The binder, a 67-residue minibinder with two helices, covered a surface of ribosomal protein L22 from Marasmiineae made largely of loops, with short stretches of helix and strand. That surface mixed aromatic rings, methionines and glycines with charged side chains.

Target sequence: MVRYATRISKTITKSTPAPGKQSHSKPLHKFIIDYSIPLAYKVFDADLYEKFLHDYIKVDEKPGQLGDSVKIVRDAKSDKITIATTIHFSKRYLKYLTKKFLKKQGTRGGVRVISIAKDTYQLRFRKGMMDDDEQEEEDD

Starting binder sequence: EEDEDEEIKKFLKKIMKKLIKKIKKLFRKMRNGGKDDRKLREKLRDYLKFMIKIYRYLLEELLEADQ

Predicted complex (target, then binder):
């Protein structure tokens, strides 16, 4: 239909006109990673993490081509990074990428990714690294 | 904030000691573990890599003589 608007030809009518709401745009998703703890102890590189996210997040099955679909913003004052997307992007996918980064950097053995809110992960040292006892060695 | 370097080094040395304890425990489990060694080996690898990363940082700080 559509195209030319065809005011003159007006062959279509009903369903064409109404772009009701922005039902076509996917909802904006926002996720936050708080990396302040391992950064304070010099075992995290926020520049490398930002670059890793830019290079490894896939859009249309192609990594590194974020365009307008994924926006990565780092707040150096609060040591947080925010990922805002207009495409399908799950919190679990972000956790997977973050674990992959930690493993690639050799920090996975001491740092874990903890969900602290619906849209927020925090990087923490594994519990056995901070106090000598108790509690579990949970993987993942 | 600058004097926090000694606190940071102290904390990282403590983490190194805890990593050594966890690695020793994993070796004992692997002797007794049988077929589930793959997960234990991956955990061992992760601990060793983290220990090496900390060691490199501490060593480079020690060897930074030109300052």
């Amino acid at each position: 239909m559509v195209r030319y608007a065809t005011r003159i030809s007006k062959t279509i009518t009903k369903s064409t006109p109404a772009p009701g709401k922005q039902s076509h745009s996917k909802p904006l998703h926002k996720f936050i990673i708080d990396y302040s703890i391992p950064l304070a102890y010099k075992v995290f590189d926020a520049d490398l993490y930002e670059k890793f996210l830019h290079d490894y997040i896939k859009v249309d099955e192609k990594p590194g081509q974020l365009g307008d679909s994924v926006k990565i913003v780092r707040d150096a004052k609060s040591d947080k990074i925010t990922i805002a997307t207009t495409i399908h992007f799950s919190k679990r996918y972000l956790k997977y990428l973050t674990k992959k980064f930690l493993k690639k950097q050799g920090t996975r053995g001491g740092v874990r990714v903890i969900s602290i809110a619906k849209d927020t992960y925090q990087l923490r040292f594994r519990k056995g690294m901070m106090d000598d006892d108790e509690q579990e060695e949970e993987d993942d | 904030e600058e004097d926090e370097d000694e606190e940071i080094k102290k904390f990282l040395k403590k983490i190194m000691k805890k990593l050594i304890k966890k690695i020793k425990k994993l070796f004992r489990k692997m002797r007794n573990g049988g077929k589930d060694d793959r997960k234990l080996r991956e955990k061992l690898r992760d601990y060793l890599k983290f220990m090496i990363k900390i060691y490199r940082y501490l060593l480079e700080e020690l060897l930074e003589a030109d300052q």

All structures and outcomes here came from computer prediction, and none was measured at the bench. Each variant was made from the best binder so far, called the reference, and compared with it. Mutations always refer to the binder.

## Variant 1

Leu12Ile + Ile15Thr + Lys43Arg greatly reduced predicted binding. No reliable placement on the target emerged, so only the old contacts offered clues. On binder helix 1, Ile15 had rested against target Phe125 and Met129, while Leu12 grazed target Tyr41 and Val43. On helix 2, Lys43 had formed a salt bridge with target Asp139. Arginine kept that charge, making the smaller, polar threonine a likelier culprit.

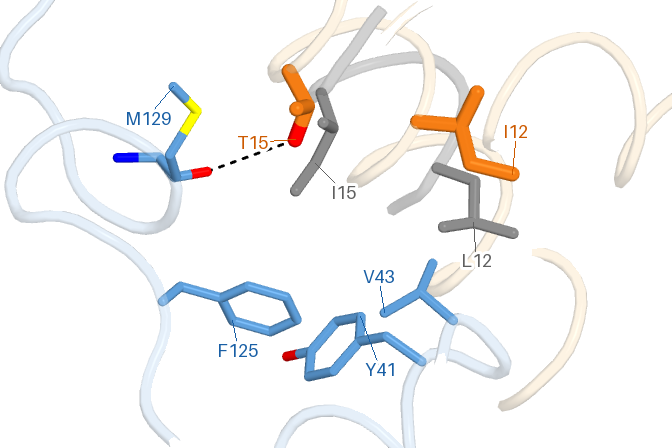
Ile15Thr and Leu12Ile with target Tyr41, Val43, Phe125 and Met129, with old side chains in gray, new ones in orange and target residues in blue. In every panel, a dashed line is a polar contact in that particular model; the text follows the consensus of the predictions, so the two can differ.

## Variant 2

Predicted binding was reduced by Phe11Val + Lys18Ala + Leu19Ala. Binder Val11 kept target Tyr41 but lost the ring's contact with target Phe125. Ala18 no longer reached target Gly128, and Ala19 only brushed target Met129. Binder Phe50 traded target Val43 for Met129. Shortening these side chains together probably left too little hydrophobic cover.

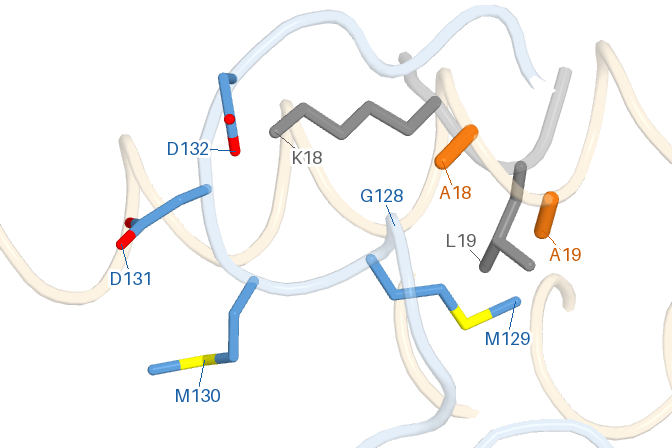
Lys18Ala and Leu19Ala beside the target stretch from Gly128 to Asp132.

## Variant 3

Leu12Val + Lys18Met + Lys22Ala was expected to reduce affinity sharply, and its docking was uncertain. Both binder lysines had lain against target Met129. Their loss also removed positive charge near the target's acidic tail, which may have mattered. Alternatively, valine, like isoleucine before it, may have suited the helix at position 12 less well than leucine.

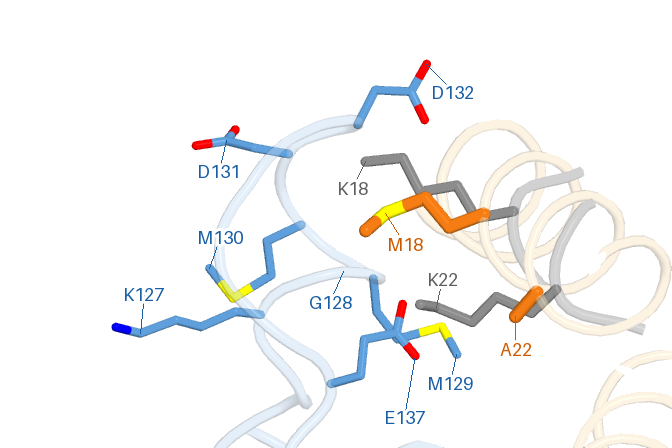
Lys18Met and Lys22Ala, laid onto the earlier design's pose, near target Lys127 to Asp132 and Glu137.

## Variant 4

With Lys18Ile + Leu19Ala + Asp46Tyr, predicted binding fell steeply. The complex could not be modelled with confidence. Binder Asp46 had paired with target Lys103 and touched target Arg108, a basic setting where neutral, bulky tyrosine could not supply a salt bridge. The other mutations altered the cover over target Met129, so the blame could not be assigned.

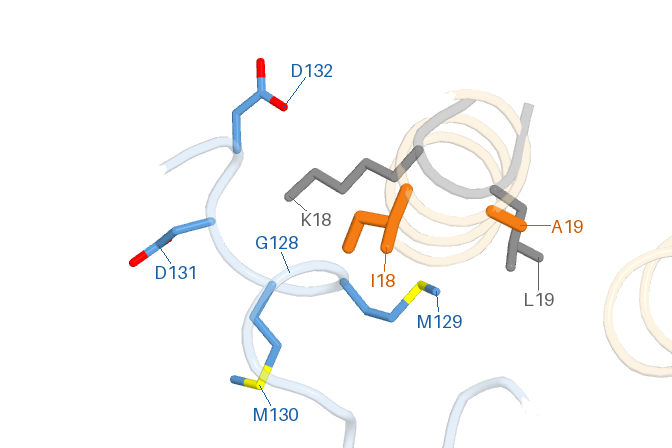
Lys18Ile and Leu19Ala, laid onto the earlier design's pose, beside target Gly128 to Asp132.

## Variant 5

Lys22Gln + Tyr47Gln + Tyr57Glu also brought a large reduction in predicted binding, leaving no dependable binding mode. The original side chains had touched target Met129, Gly109 and Lys42, respectively. Glutamate might have complemented Lys42, but removing both rings and shortening residue 22 plausibly cost too much contact surface.

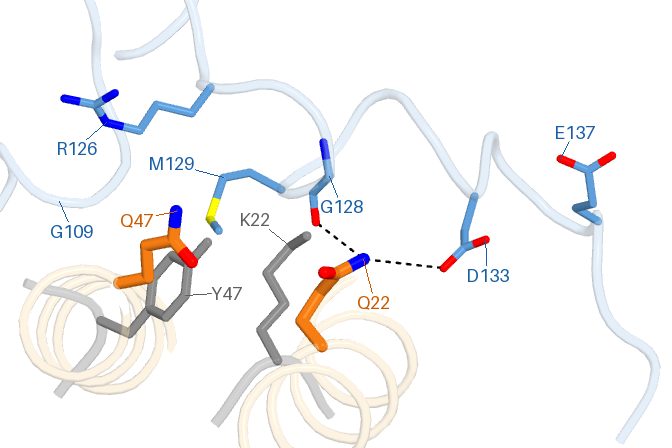
Lys22Gln and Tyr47Gln with target Gly109, Arg126, Gly128, Met129, Asp133 and Glu137.

## Variant 6

For Lys18Val + Lys22Tyr + Lys43His, predicted binding was much reduced. The binder's position was again unresolved. The lysines had contacted target Gly128, Met129 and Asp139, and histidine, being mostly neutral, was a poor substitute in a salt bridge. Losing so much positive charge near the acidic tail was one possible cause.

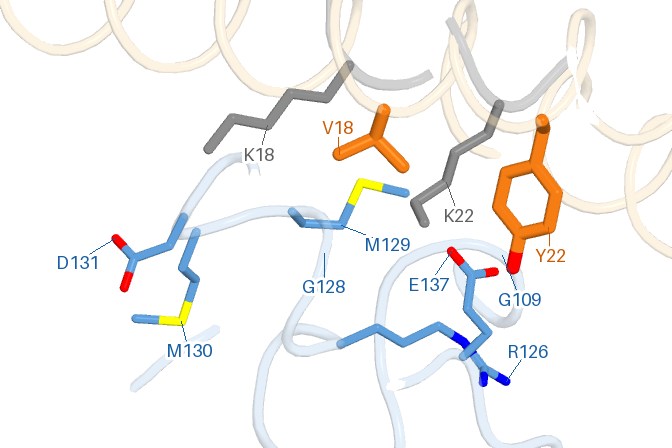
Lys18Val and Lys22Tyr, laid onto the earlier design's pose, near target Gly109, Arg126, Gly128 to Asp131 and Glu137.

## Variant 7

Phe11Val + Lys21Arg + Tyr57Gln improved predicted binding and became the reference. Binder Val11 kept target Tyr41 and exchanged Phe125 for Met130. Gln57 stayed against target Lys42, and Arg21 made no persistent contact. Binder Glu61 and Glu64 gained salt bridges to that lysine, perhaps because the slimmer glutamine allowed a closer approach. Binder Asp46 and Phe50 lost target Arg108 and Val43, respectively. Phe11Val had also appeared in variant 2, so its value likely depended on the accompanying mutations.

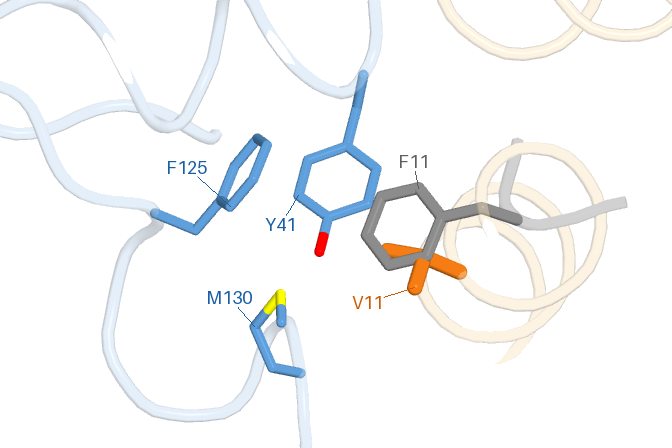
Phe11Val with target Tyr41, Phe125 and Met130.

## Variant 8

Lys10Tyr + Leu19Phe + Lys49Arg was expected to reduce affinity substantially. No trustworthy complex resulted. Binder Lys10 had been free of the target, whereas Leu19 had met target Met129 and Lys49 had met target Gly106. Larger side chains at those contacts may have crowded the interface.

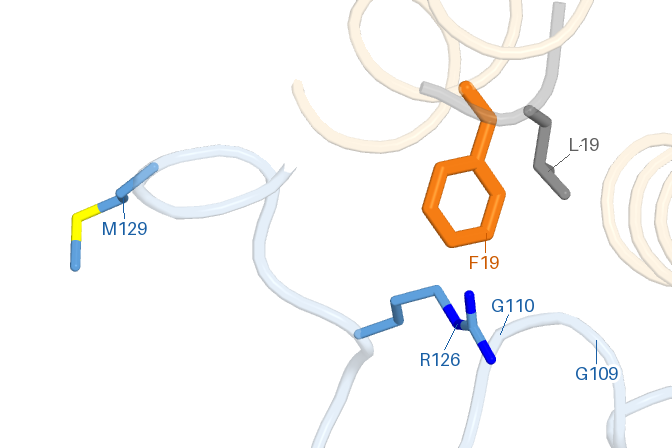
Leu19Phe with target Gly109, Gly110, Arg126 and Met129.

## Variant 9

Predicted binding dropped heavily with Ile15Ser + Arg21Gln + Phe50Tyr, and the binder found no convincing position. Binder Phe50 had nestled against target Thr107, Gly109, Gly110 and Phe125, with a backbone hydrogen bond to target Gly106. Glycines let a ring approach the main chain closely, possibly leaving no room for a hydroxyl. Serine also put a polar group where Ile15 had covered target Phe125 and Met129. Arg21 had no lasting contact to lose.

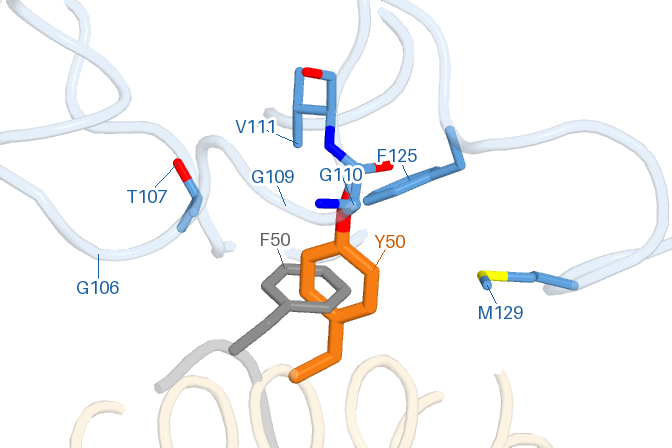
Phe50Tyr with target Gly106, Thr107, Gly109, Gly110, Val111, Phe125 and Met129.

## Variant 10

Lys49Asp + Ile52Ala + Lys53Val was expected to enhance affinity, and all three mutations were carried forward. Binder Val53 gave up the lysine's hydrogen bond to the backbone of target Gln105, but kept target Thr107 and added Val43 and Gly106. Asp49 stayed on target Gly106, while position 52 remained outside the interface. Binder Lys14 gained a salt bridge with target Asp132. A compact hydrophobic contact and less positive charge near target Lys103 and Arg108 could both have helped.

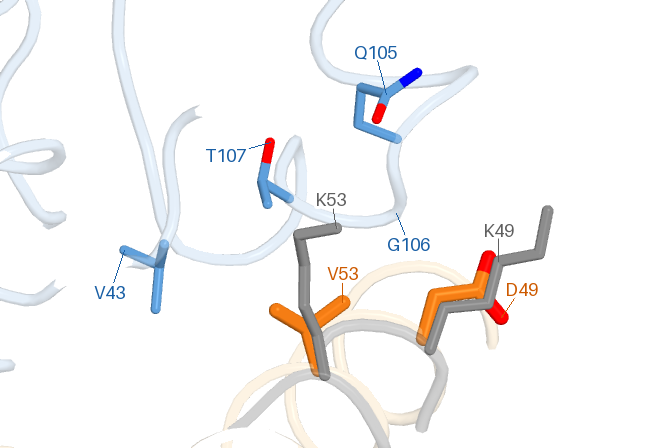
Lys53Val and Lys49Asp with target Val43, Gln105, Gly106 and Thr107.

## Variant 11

Glu1Ser + Lys9Ala + Lys29Gln improved predicted binding, giving a new reference. None of these positions touched the target consistently before or after, so the contacts did not explain the gain. Alanine favors helices, but any such contribution remained conjecture.

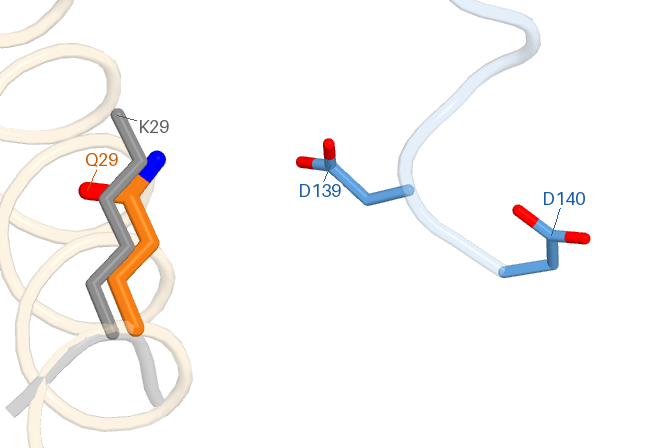
Lys29Gln with target Asp139 and Asp140.

## Variant 12

Lys18Gly + Leu19Ala + Ala65Leu left predicted binding essentially unchanged, and the reference stayed. Binder Gly18 only skimmed target Gly128 and Met129, Ala19 still met Met129, and position 65 stayed clear. Binder Lys22 left Met129 and hydrogen-bonded to the backbone of target Lys127, Arg21 did likewise with target Gly128, and Tyr47 reached target Arg126. These new contacts may have offset the lost bulk.

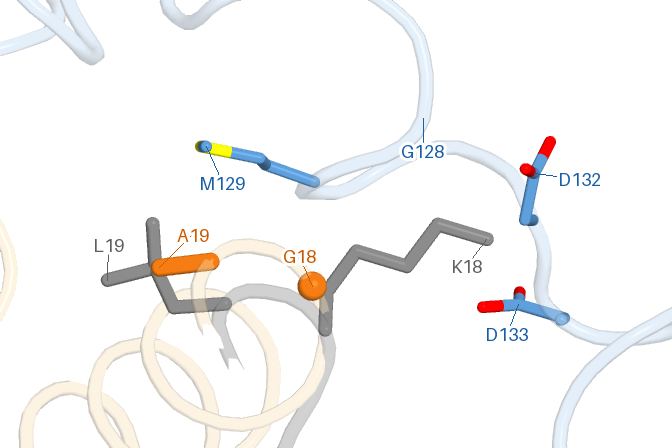
Lys18Gly and Leu19Ala with target Gly128, Met129, Asp132 and Asp133.

## Variant 13

Glu7His + Ile15Leu + Leu19Ala reduced predicted binding. Binder His7 gained a hydrogen bond to target Tyr41, but Leu15 held only target Phe125, losing Met129 and Met130. Binder residues 19 and 22 also parted from Met129, and Asp5 and Ile8 from target Lys42. Since variant 12 had tolerated Leu19Ala, the loss more likely reflected the other mutations or the combination.

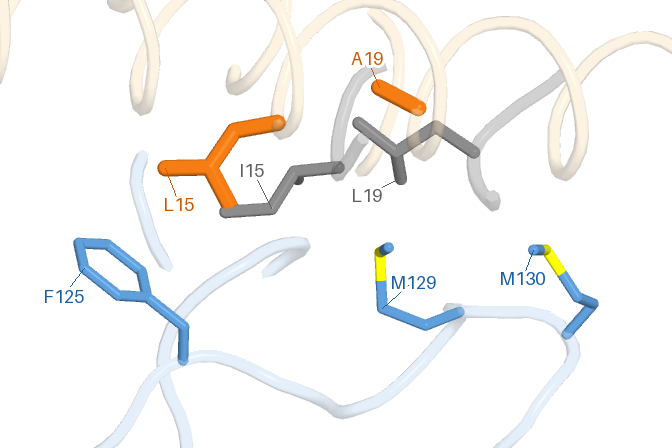
Ile15Leu and Leu19Ala with target Phe125, Met129 and Met130.

## Variant 14

A large reduction in predicted binding followed Asp5Asn + Asp46Pro + Phe50Gly. Where the binder sat was unclear. The mutations removed the acids paired with target Lys42 and Lys103, along with the ring that had covered the target's glycine-rich loop. Proline and glycine probably destabilized binder helix 2 as well.

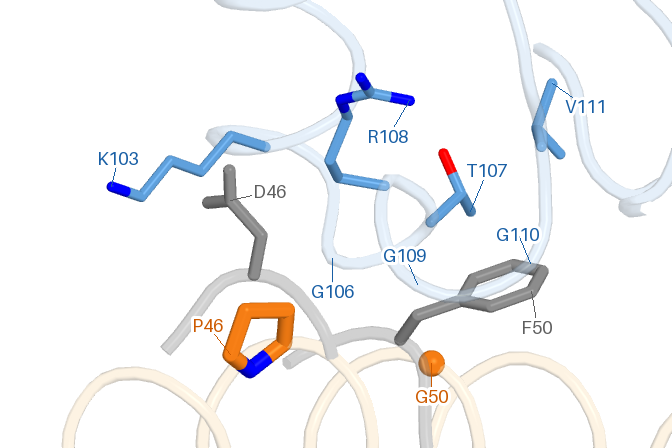
Phe50Gly and Asp46Pro with target Lys103 and Gly106 to Val111.

## Variant 15

Predicted binding was about the same with Lys14Ile + Ile15Phe + Arg21Asn, which was not kept. Binder Phe15 preserved the isoleucine's contacts with target Phe125, Met129 and Met130, suggesting room for a larger hydrophobic group. Position 14 remained marginal, Asn21 lost faint contacts with target Asp133 and Glu136, and binder Asp46 regained target Arg108.

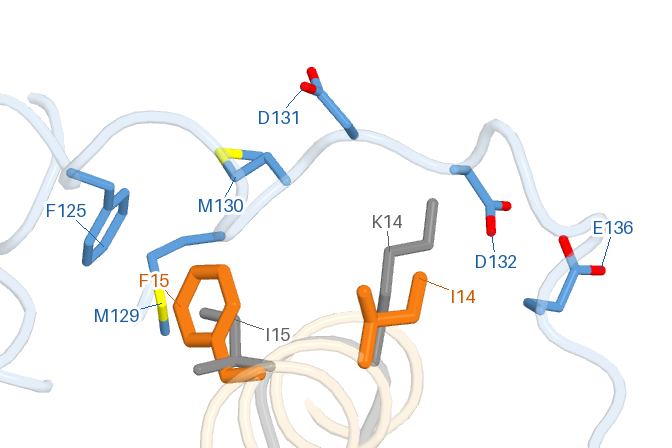
Ile15Phe and Lys14Ile with target Phe125, Met129 to Asp132 and Glu136.

## Variant 16

Lys14Met + Asn32Arg + Glu61Thr made no appreciable difference to predicted binding. Binder Met14 settled onto target Met130, which the lysine had only grazed, and binder Lys18 gained a hydrogen bond to the backbone of target Gly128. Thr61 lost the salt bridge to target Lys42, and position 32 stayed out of contact. Gains and losses may have cancelled, and the reference stood.

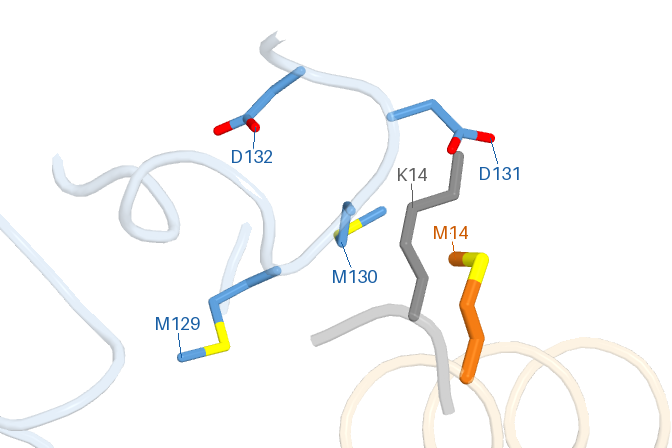
Lys14Met beside target Met129 to Asp132.

## What the predictions favored

The best design was variant 11, which also carried the mutations of variants 7 and 10. Its predicted binding was greatly improved over the start, and its interface was modelled with confidence.

Final binder sequence: SEDEDEEIAKVLKKIMKKLIRKIKKLFRQMRNGGKDDRKLREKLRDYLDFMAVIYRQLLEELLEADQ

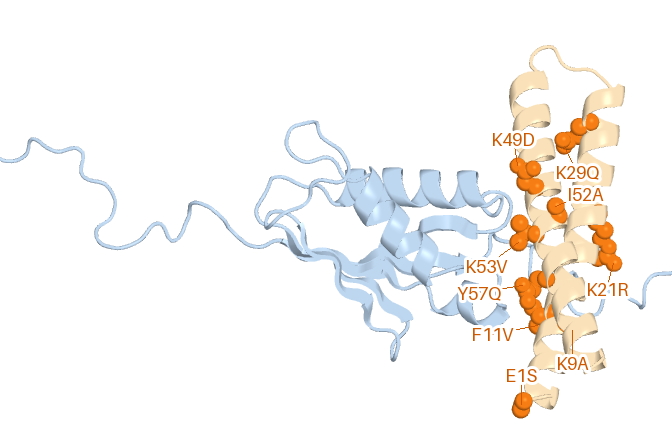
The whole final complex, with the target in pale blue, the binder in pale orange and side chains that differ from the start as orange spheres.

Because mutations always came in groups, the preferences of single positions remained inferences. On helix 1, the predictions favored hydrophobic residues: binder Ile8 and Val11 against target Tyr41, and isoleucine or phenylalanine at 15 across target Phe125, Met129 and Met130. Binder Lys18, Leu19 and Lys22 completed the cover over Met129, although small residues at 18 and 19 were tolerated in one setting.

On helix 2, they favored binder Phe50 and Tyr47 against the target's glycine-rich loop, and compact Val53 against target Val43, Gly106 and Thr107. Acids suited the basic edges, with binder Asp46 facing target Lys103, and Asp5, Glu61 and Glu64 joining Gln57 around target Lys42. Of these acids, Glu61 appeared replaceable.

The combinations to avoid were those that put a small polar residue at binder position 15, replaced Phe50 or Asp46, or changed Leu12, Lys22 or Lys43. Every such variant showed a large reduction in predicted binding.